User: A loop phenylalanine, next to an arginine, marks the site this nanobody faces on hisH, a subunit of imidazole glycerol phosphate synthase from Cyanidium caldarium.

Target: MKNIGIINCGMGNLHSVSNAISNIGFNPVIINASKDLVSFACSALVLPGVGSFDLAIDRLEKKNLIEPVKLWIQEDRPFVGICLGLQLLFEGSDEGSKPGLKIFNGYVSQFKHSLVKKVPHMGWNKLYFNRFNTIDNLVPHYFHYDLQPWAYFVHSYYIEPKDCYTFNTTSLTFYGKQKIVSSISYNNILATQFHPEKSGLFGLFILKRFLSSY

Starting nanobody: EVQLVESGGGLVQAGGSLRLFCAASGFTFSFHNMAWLRQAPGKRREWVAMIETGGSTDYADSVKDRFTISRDNAKNTVSLQMNSLKPEDTAIYFCATEIWFTGKEFFTPYWGQGTQVTVSS

Predicted structure:
């Protein structure tokens, strides 16, 4: 049974992510310090989170996890970002003043009330997939089943990539008049604005397919 | 402002050929996948062909082996070579940016005004 490291930013519901990882046949372990990455011999790393961009960065800094996470990604080791964990991969956020991990070019922007009626974007919403930029063959299964994929969202900020050529946009979602990049991939990175751990069988299937490839 | 302008449509007899062109402007063309859509009278718009930034292509089953999509990043153009045309190919053809699917439905951020292709028997 492979160990999947779940980074503890001190924010978000680690129980939901841990339960999802267990349900799909992996062993979830909580990462509180860089030594945990070595001692647990993790095969993949999950960066979950909801809430404040700056507070998450501060918590990672206090735990000395910023550089180990960057190194993990630089070594092209399997990585999953969820909600805030997607946003932290970018340069920064309207939510705060701290720099992100700067893995990708772009910025995290607040929803504009001229484009959406309610903030946060909360609830189930449709995903649109591009045939060329698939999440580890997940799109073919949905086309064969003729199903519209839905996922659970809860966020007040969304990514605005500066250079879409740097990574693959794997899904889009629309909330009011706002187009949202709802998932991305690059090498061994999968990152979603939605919560796969709260998105039913679809969310578990994505996580299982991605993590089983390693 | 994104602009996609189609040309090259017209009347052709069954079995004939046409080549459609699309001139693109208002965005960094080389960073975007491109596509052709079509809409026959009384029918829903359907995708026809797609081409990735790196040149990989995909086609709807109804046109596979008869149509060829290509792109020229230096000229910001997309082309659709249509061979062995059938009356069923009669439609307005639209140049489009990336196609996004949700089940059987799809969305594309931008498409042009279209060019008419009429195939007579």
């Amino acid at each position: 049974m492979k160990n999947i490291g779940i980074i503890n930013c001190g924010m978000g519901n680690l129980h939901s992510v841990s339960n999802a990882i267990s349900n799909i046949g992996f062993n979830p372990v909580i990462i509180n310090a860089s030594k945990d990455l070595v001692s647990f011999a993790c095969s993949a790393l999950v960066l979950p989170g909801v809430g404040s961009f700056d507070l998450a960065i501060d918590r990672l800094e206090k735990k000395n996890l910023i550089e180990p996470v960057k190194l993990w990604i630089q070594e092209d080791r399997p990585f999953v970002g969820i909600c805030l964990g997607l946003q932290l991969l970018f340069e920064g956020s309207d939510e705060g003043s701290k720099p992100g991990l700067k893995i990708f070019n772009g910025y995290v922007s607040q929803f504009k009330h001229s484009l959406v009626k309610k903030v946060p974007h909360m609830g189930w919403n449709k995903l649109y997939f591009n045939r060329f930029n698939t999440i580890d063959n997940l799109v073919p299964h949905y086309f064969h089943y003729d199903l519209q994929p839905w996922a659970y969202f809860v966020h007040s900020y969304y990514i605005e990539p500066k250079d879409c050529y740097t990574f693959n946009t794997t899904s889009l979602t629309f909330y009011g008049k706002q187009k949202i990049v709802s998932s991305i991939s690059y090498n061994n990175i999968l990152a979603t604005q939605f919560h796969p751990e709260k998105s039913g069988l679809f969310g578990l299937f994505i996580l299982k397919r991605f993590l089983s490839s390693y | 402002e994104v602009q996609l302008v189609e040309s090259g449509g017209g009347l052709v007899q069954a079995g004939g050929s046409l080549r459609l062109f699309c001139a693109a402007s208002g965005f960094t063309f080389s960073f975007h996948n491109m596509a052709w859509l079509r809409q026959a009278p009384g029918k829903r718009r359907e995708w026809v062909a797609m081409i990735e930034t790196g040149g990989s292509t995909d086609y709807a089953d109804s046109v596979k082996d008869r149509f060829t999509i290509s792109r020229d990043n230096a000229k910001n153009t997309v082309s659709l070579q249509m061979n062995s045309l059938k009356p069923e190919d009669t439609a307005i053809y639209f140049c489009a940016t990336e196609i996004w699917f949700t089940g059987k439905e799809f969305f594309t951020p931008y498409w042009g005004q279209g060019t008419q292709v009429t195939v007579s028997s």

How do they meet?

Advisor: Every structure and outcome here is a model's prediction, not a measurement. Numbering runs sequentially along each chain, without an antibody scheme. That pair is target F132 and R131, met by binder W47, M50, E52 and D58. In CDR3, W100 lies across the neighbouring strands, and F101 pairs its backbone with target F129.

User: What does the first trial, P109I in CDR3, do?

Advisor: The proline has no lasting contact with the target. With isoleucine, predicted affinity is lower, so the start remains the incumbent, or best design so far. The model settles on no reliable pose, leaving no contacts to explain the loss.

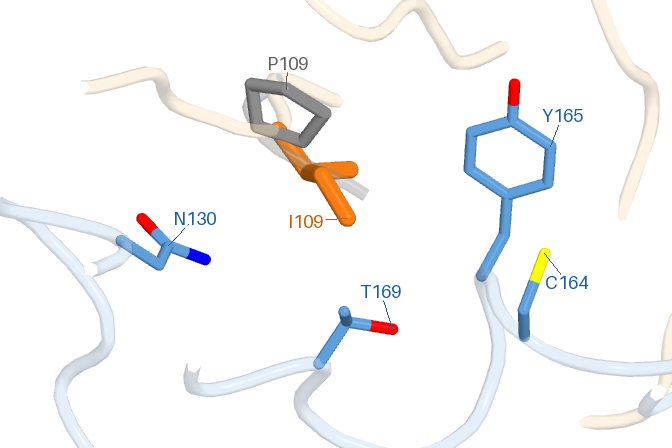
P109I near target N130, C164, Y165 and T169, with the binders superposed, the old side chain gray, the new one orange and target residues blue. Throughout, dashed lines are the polar contacts of just the one model drawn; only those that persist from model to model count as bonds in the text.

User: And P109D?

Advisor: Replacing the same unengaged proline, it makes the modelled interaction stronger and is carried forward. D109 forms a salt bridge with target K179. Binder E98 also gains a hydrogen bond to target N130, and G103 a backbone bond to target L147, though F101 leaves target F143. Since isoleucine does not help, the gain probably comes from complementing the lysine's charge rather than simply removing proline.

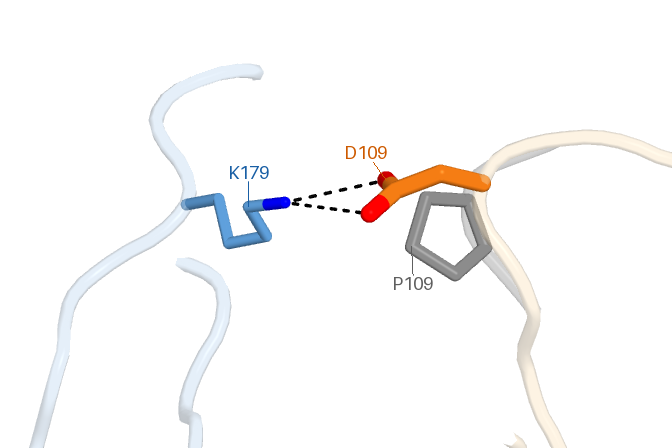
P109D with target K179.

User: What about E52I, W100Y and D109W together?

Advisor: E52 in CDR2 rests on target F132, W100 spans target Y128, F129, N130, T169, S171 and L172, and D109 holds its salt bridge. Computed binding goes down sharply, and the incumbent stays. No dependable pose emerges. Shrinking the broad ring and removing the charge pair are both plausible costs, but the edits cannot be judged separately.

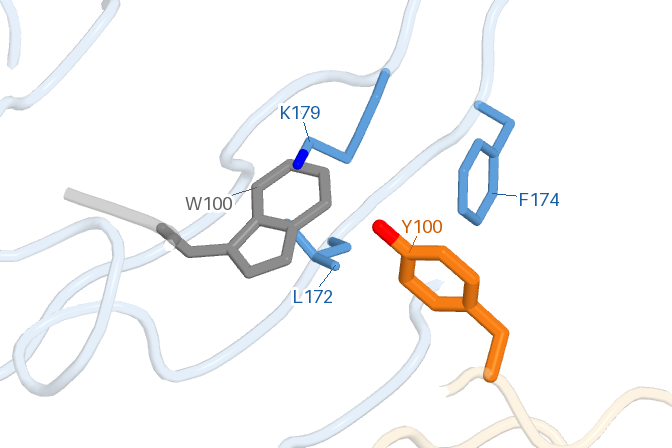
W100Y with target L172, F174 and K179, the binders superposed.

User: How do F31M, H32K and E98Q fare?

Advisor: In CDR1, F31 leans on target Y165 and H32 grazes it, while E98 in CDR3 hydrogen-bonds to target N130. This variant is less likely to bind, by the model, and is dropped. M31 touches target Y165 and T166, K32 forms a salt bridge with target D163, and Q98 keeps the hydrogen bond. Despite further polar contacts elsewhere, position 98 loses its packing and G103 its backbone bond to target L147. Those losses may outweigh the gains.

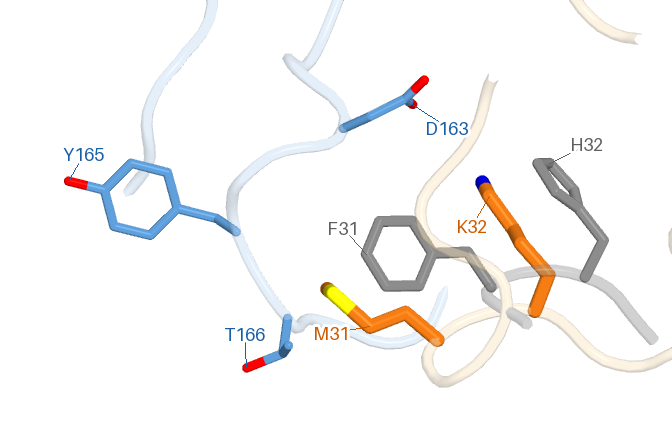
F31M and H32K with target D163, Y165 and T166.

User: What happens with F31W, E52N and S56E?

Advisor: F31 sits against target Y165; in CDR2, E52 contacts target F132 and S56 only brushes it. The combination is expected to enhance affinity, and all three edits join the incumbent. W31 keeps the Y165 contact, and both N52 and E56 lie against F132. Binder F101 and K104 also settle onto target F143 and D146, respectively. Fuller packing may be the reason, though no single edit can take the credit.

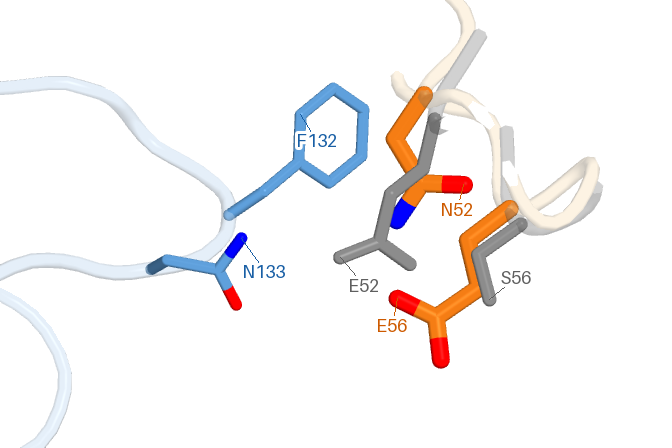
E52N and S56E with target F132 and N133.

User: What does N33W do in CDR1?

Advisor: The asparagine only skims target N130 and F132. The modelled interaction gets weaker with tryptophan, so the edit is not kept. W33 covers target N130, F132 and N133, but binder W47 and M50 lose target R131, and W100 loses target S171. The large ring seems to win its contacts at the expense of established ones.

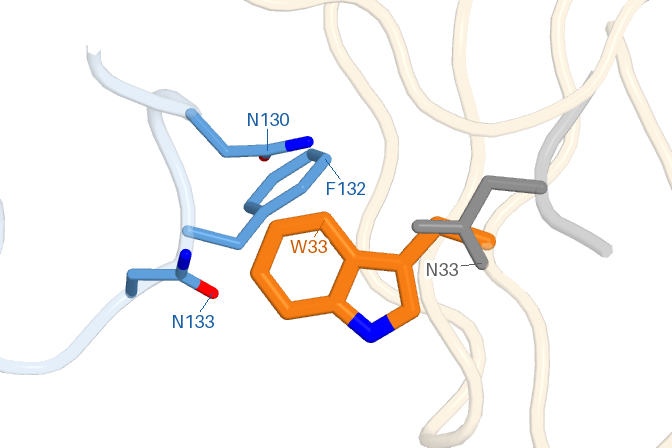
N33W with target N130, F132 and N133.

User: And N33R?

Advisor: From the same light contact with target N130 and F132, computed binding goes down, leaving the incumbent unchanged. R33 lies against both and hydrogen-bonds to N130, while binder G103 loses its backbone bond to target L147. A flexible, positive side chain may be a poor match for a loop that already carries R131.

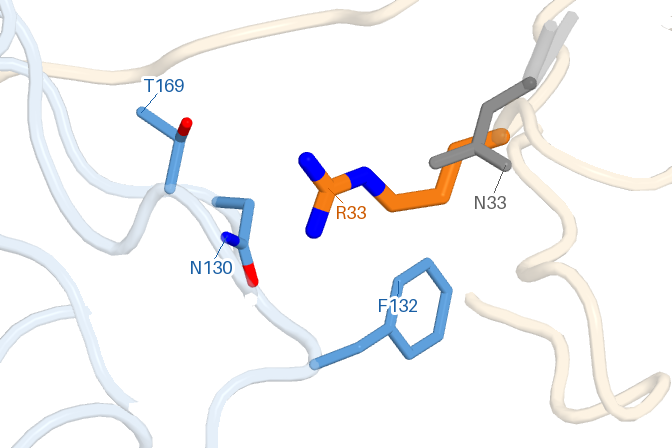
N33R with target N130, F132 and T169.

User: And N33F?

Advisor: Again the edit replaces the asparagine at the edge of target N130 and F132. Predicted affinity is higher, and F33 enters the incumbent. It contacts target N130, F132 and N133, and the backbone of binder I99 gains a hydrogen bond to N130, although W31 leaves target Y165. Tryptophan makes those same gains, so the likely difference is size: the smaller ring fits without costing the packing around target R131.

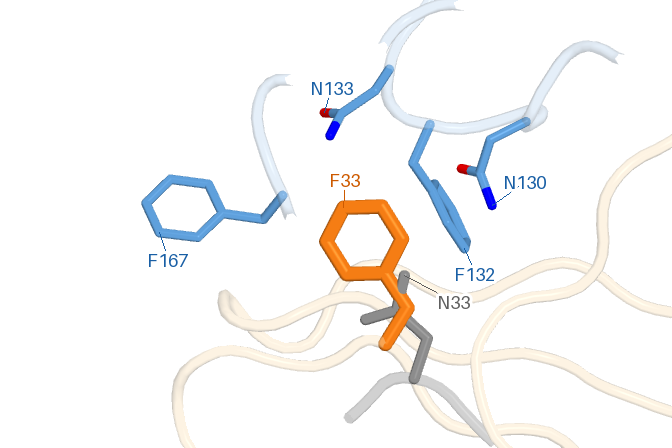
N33F with target N130, F132, N133 and F167.

User: What comes of W31Y?

Advisor: In the incumbent, W31 now rests against target D163 and F167. Computed binding is essentially unchanged, and tryptophan stays. Y31 makes no persistent target contact, which suggests that this position's packing contributes little here.

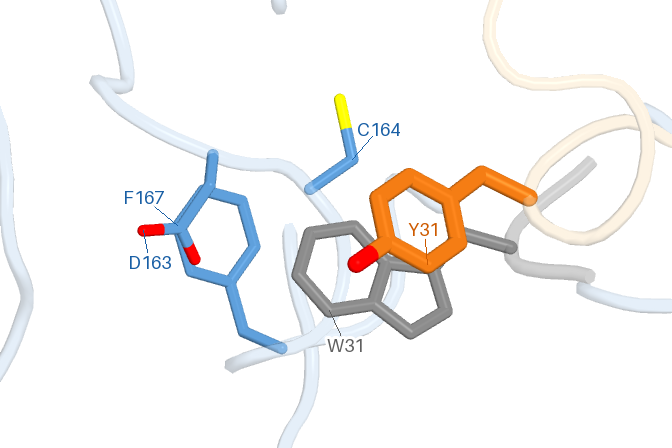
W31Y with target D163, C164 and F167.

User: How about T102M in CDR3?

Advisor: T102 touches target K126 and Y128 and hydrogen-bonds to the backbone of L127. The edit is expected to reduce affinity greatly and is discarded. Methionine keeps the packing and reaches target Q148, but has no hydroxyl for that bond. Binder F33, E56 and F101 also lose contacts. The short polar side chain probably pins CDR3 to the strand in a way that extra bulk cannot replace.

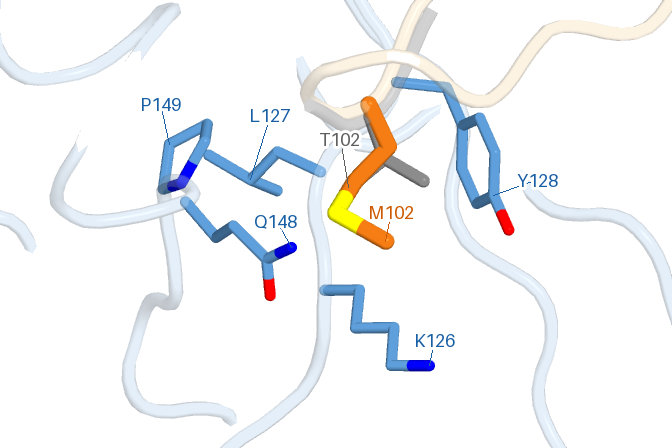
T102M with target K126, L127, Y128, Q148 and P149.

User: What does F107Y change?

Advisor: F107, in CDR3, nestles among target Y128, F174 and K179. The modelled interaction gets slightly stronger, and tyrosine is carried forward. Y107 keeps the same partners, and binder W31 regains target Y165. A hydroxyl may suit the partly polar surroundings, but no new hydrogen bond appears to explain the small gain.

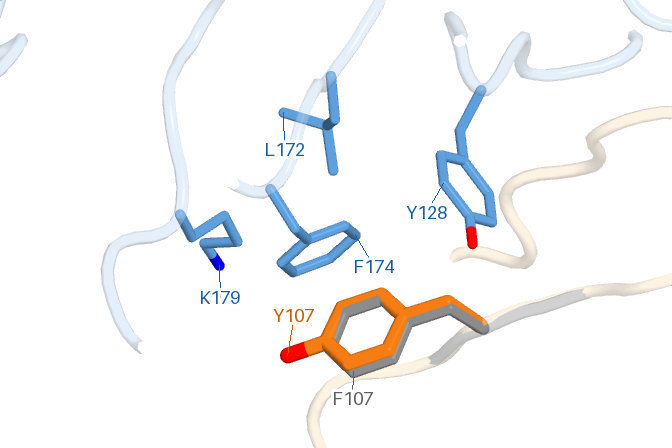
F107Y with target Y128, L172, F174 and K179.

User: What about N52W in CDR2?

Advisor: N52 lies against target F132. With tryptophan, the design is far less likely to bind, by the model, and the incumbent stands. W52 instead meets target V139, P140 and F143, while binder F33 leaves target F132 and N133 for V139. The ring is apparently too large for the original spot and shifts the binder's pose.

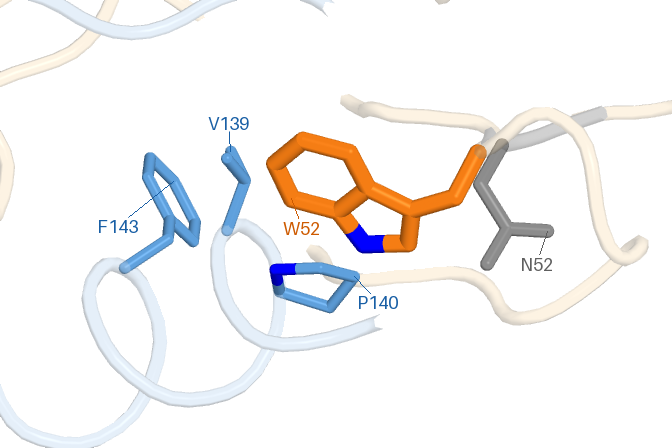
N52W with target V139, P140 and F143, the binders superposed.

User: How does G103T fare?

Advisor: This CDR3 glycine pairs its backbone with that of target L147. Predicted affinity stays about level, so glycine is retained. T103 touches target F143, D146, L147 and Q148 and makes a backbone hydrogen bond with Q148. However, the L147 pairing goes, as does the bond from binder T102 to target L127. The gains and losses plausibly cancel.

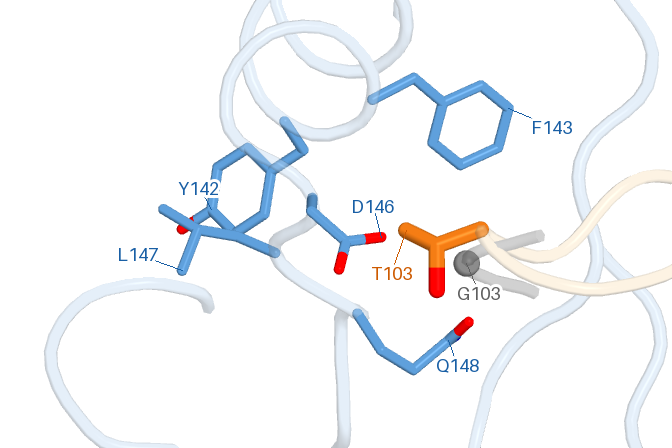
G103T with target Y142, F143, D146, L147 and Q148.

User: And I99N?

Advisor: I99, also in CDR3, hydrogen-bonds to target N130 through its backbone. Computed binding goes down steeply, and isoleucine stays. N99 hardly reaches N130, binder F101 loses target F143, and G103 loses its bond to target L147. Since the old contact uses the backbone, the hydrophobic side chain may matter by supporting the shape of CDR3.

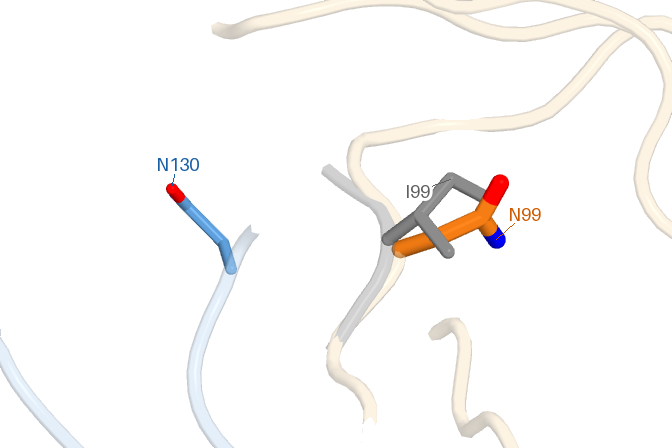
I99N with target N130.

User: Which design comes out best overall?

Advisor: The incumbent carrying F31W, N33F, E52N, S56E, F107Y and P109D. Its predicted affinity is far higher than the start's, and its interface is modelled with confidence.

Final nanobody: EVQLVESGGGLVQAGGSLRLFCAASGFTFSWHFMAWLRQAPGKRREWVAMINTGGETDYADSVKDRFTISRDNAKNTVSLQMNSLKPEDTAIYFCATEIWFTGKEFYTDYWGQGTQVTVSS

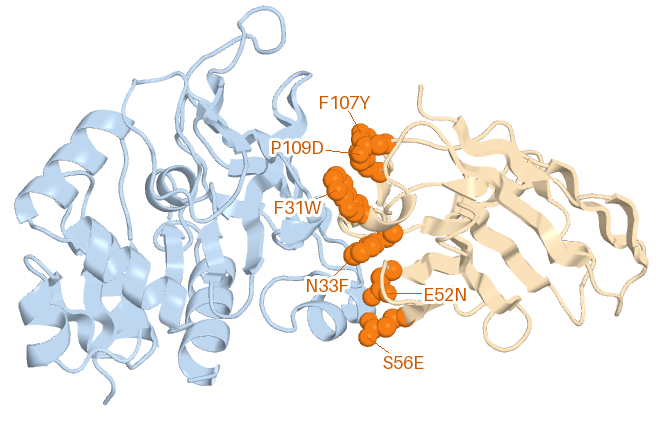
The final complex, with the target pale blue, the binder pale orange and side chains that differ from the start as orange spheres.

User: So what does this target want from a binder?

Advisor: The predictions favor a CDR3 that combines aromatic packing with well-placed polar bonds. Binder W100 and Y107 cover the strands around target Y128, T102 offers a hydroxyl to the backbone of target L127, and acidic D109 pairs with target K179. Backbone bonds from I99, F101 and G103 secure the loop, with isoleucine probably supporting its shape.

At the target's N130 to N133 loop, they favor phenylalanine at binder position 33 and a modest side chain such as asparagine at 52, while binder W47, M50 and D58 hold target R131. Binder positions 31 and 103 show some tolerance.

They argue against tryptophan at 33 or 52, arginine at 33, methionine at 102, asparagine at 99 and isoleucine at 109. In these models, added contacts tend to help only when the established ones largely survive.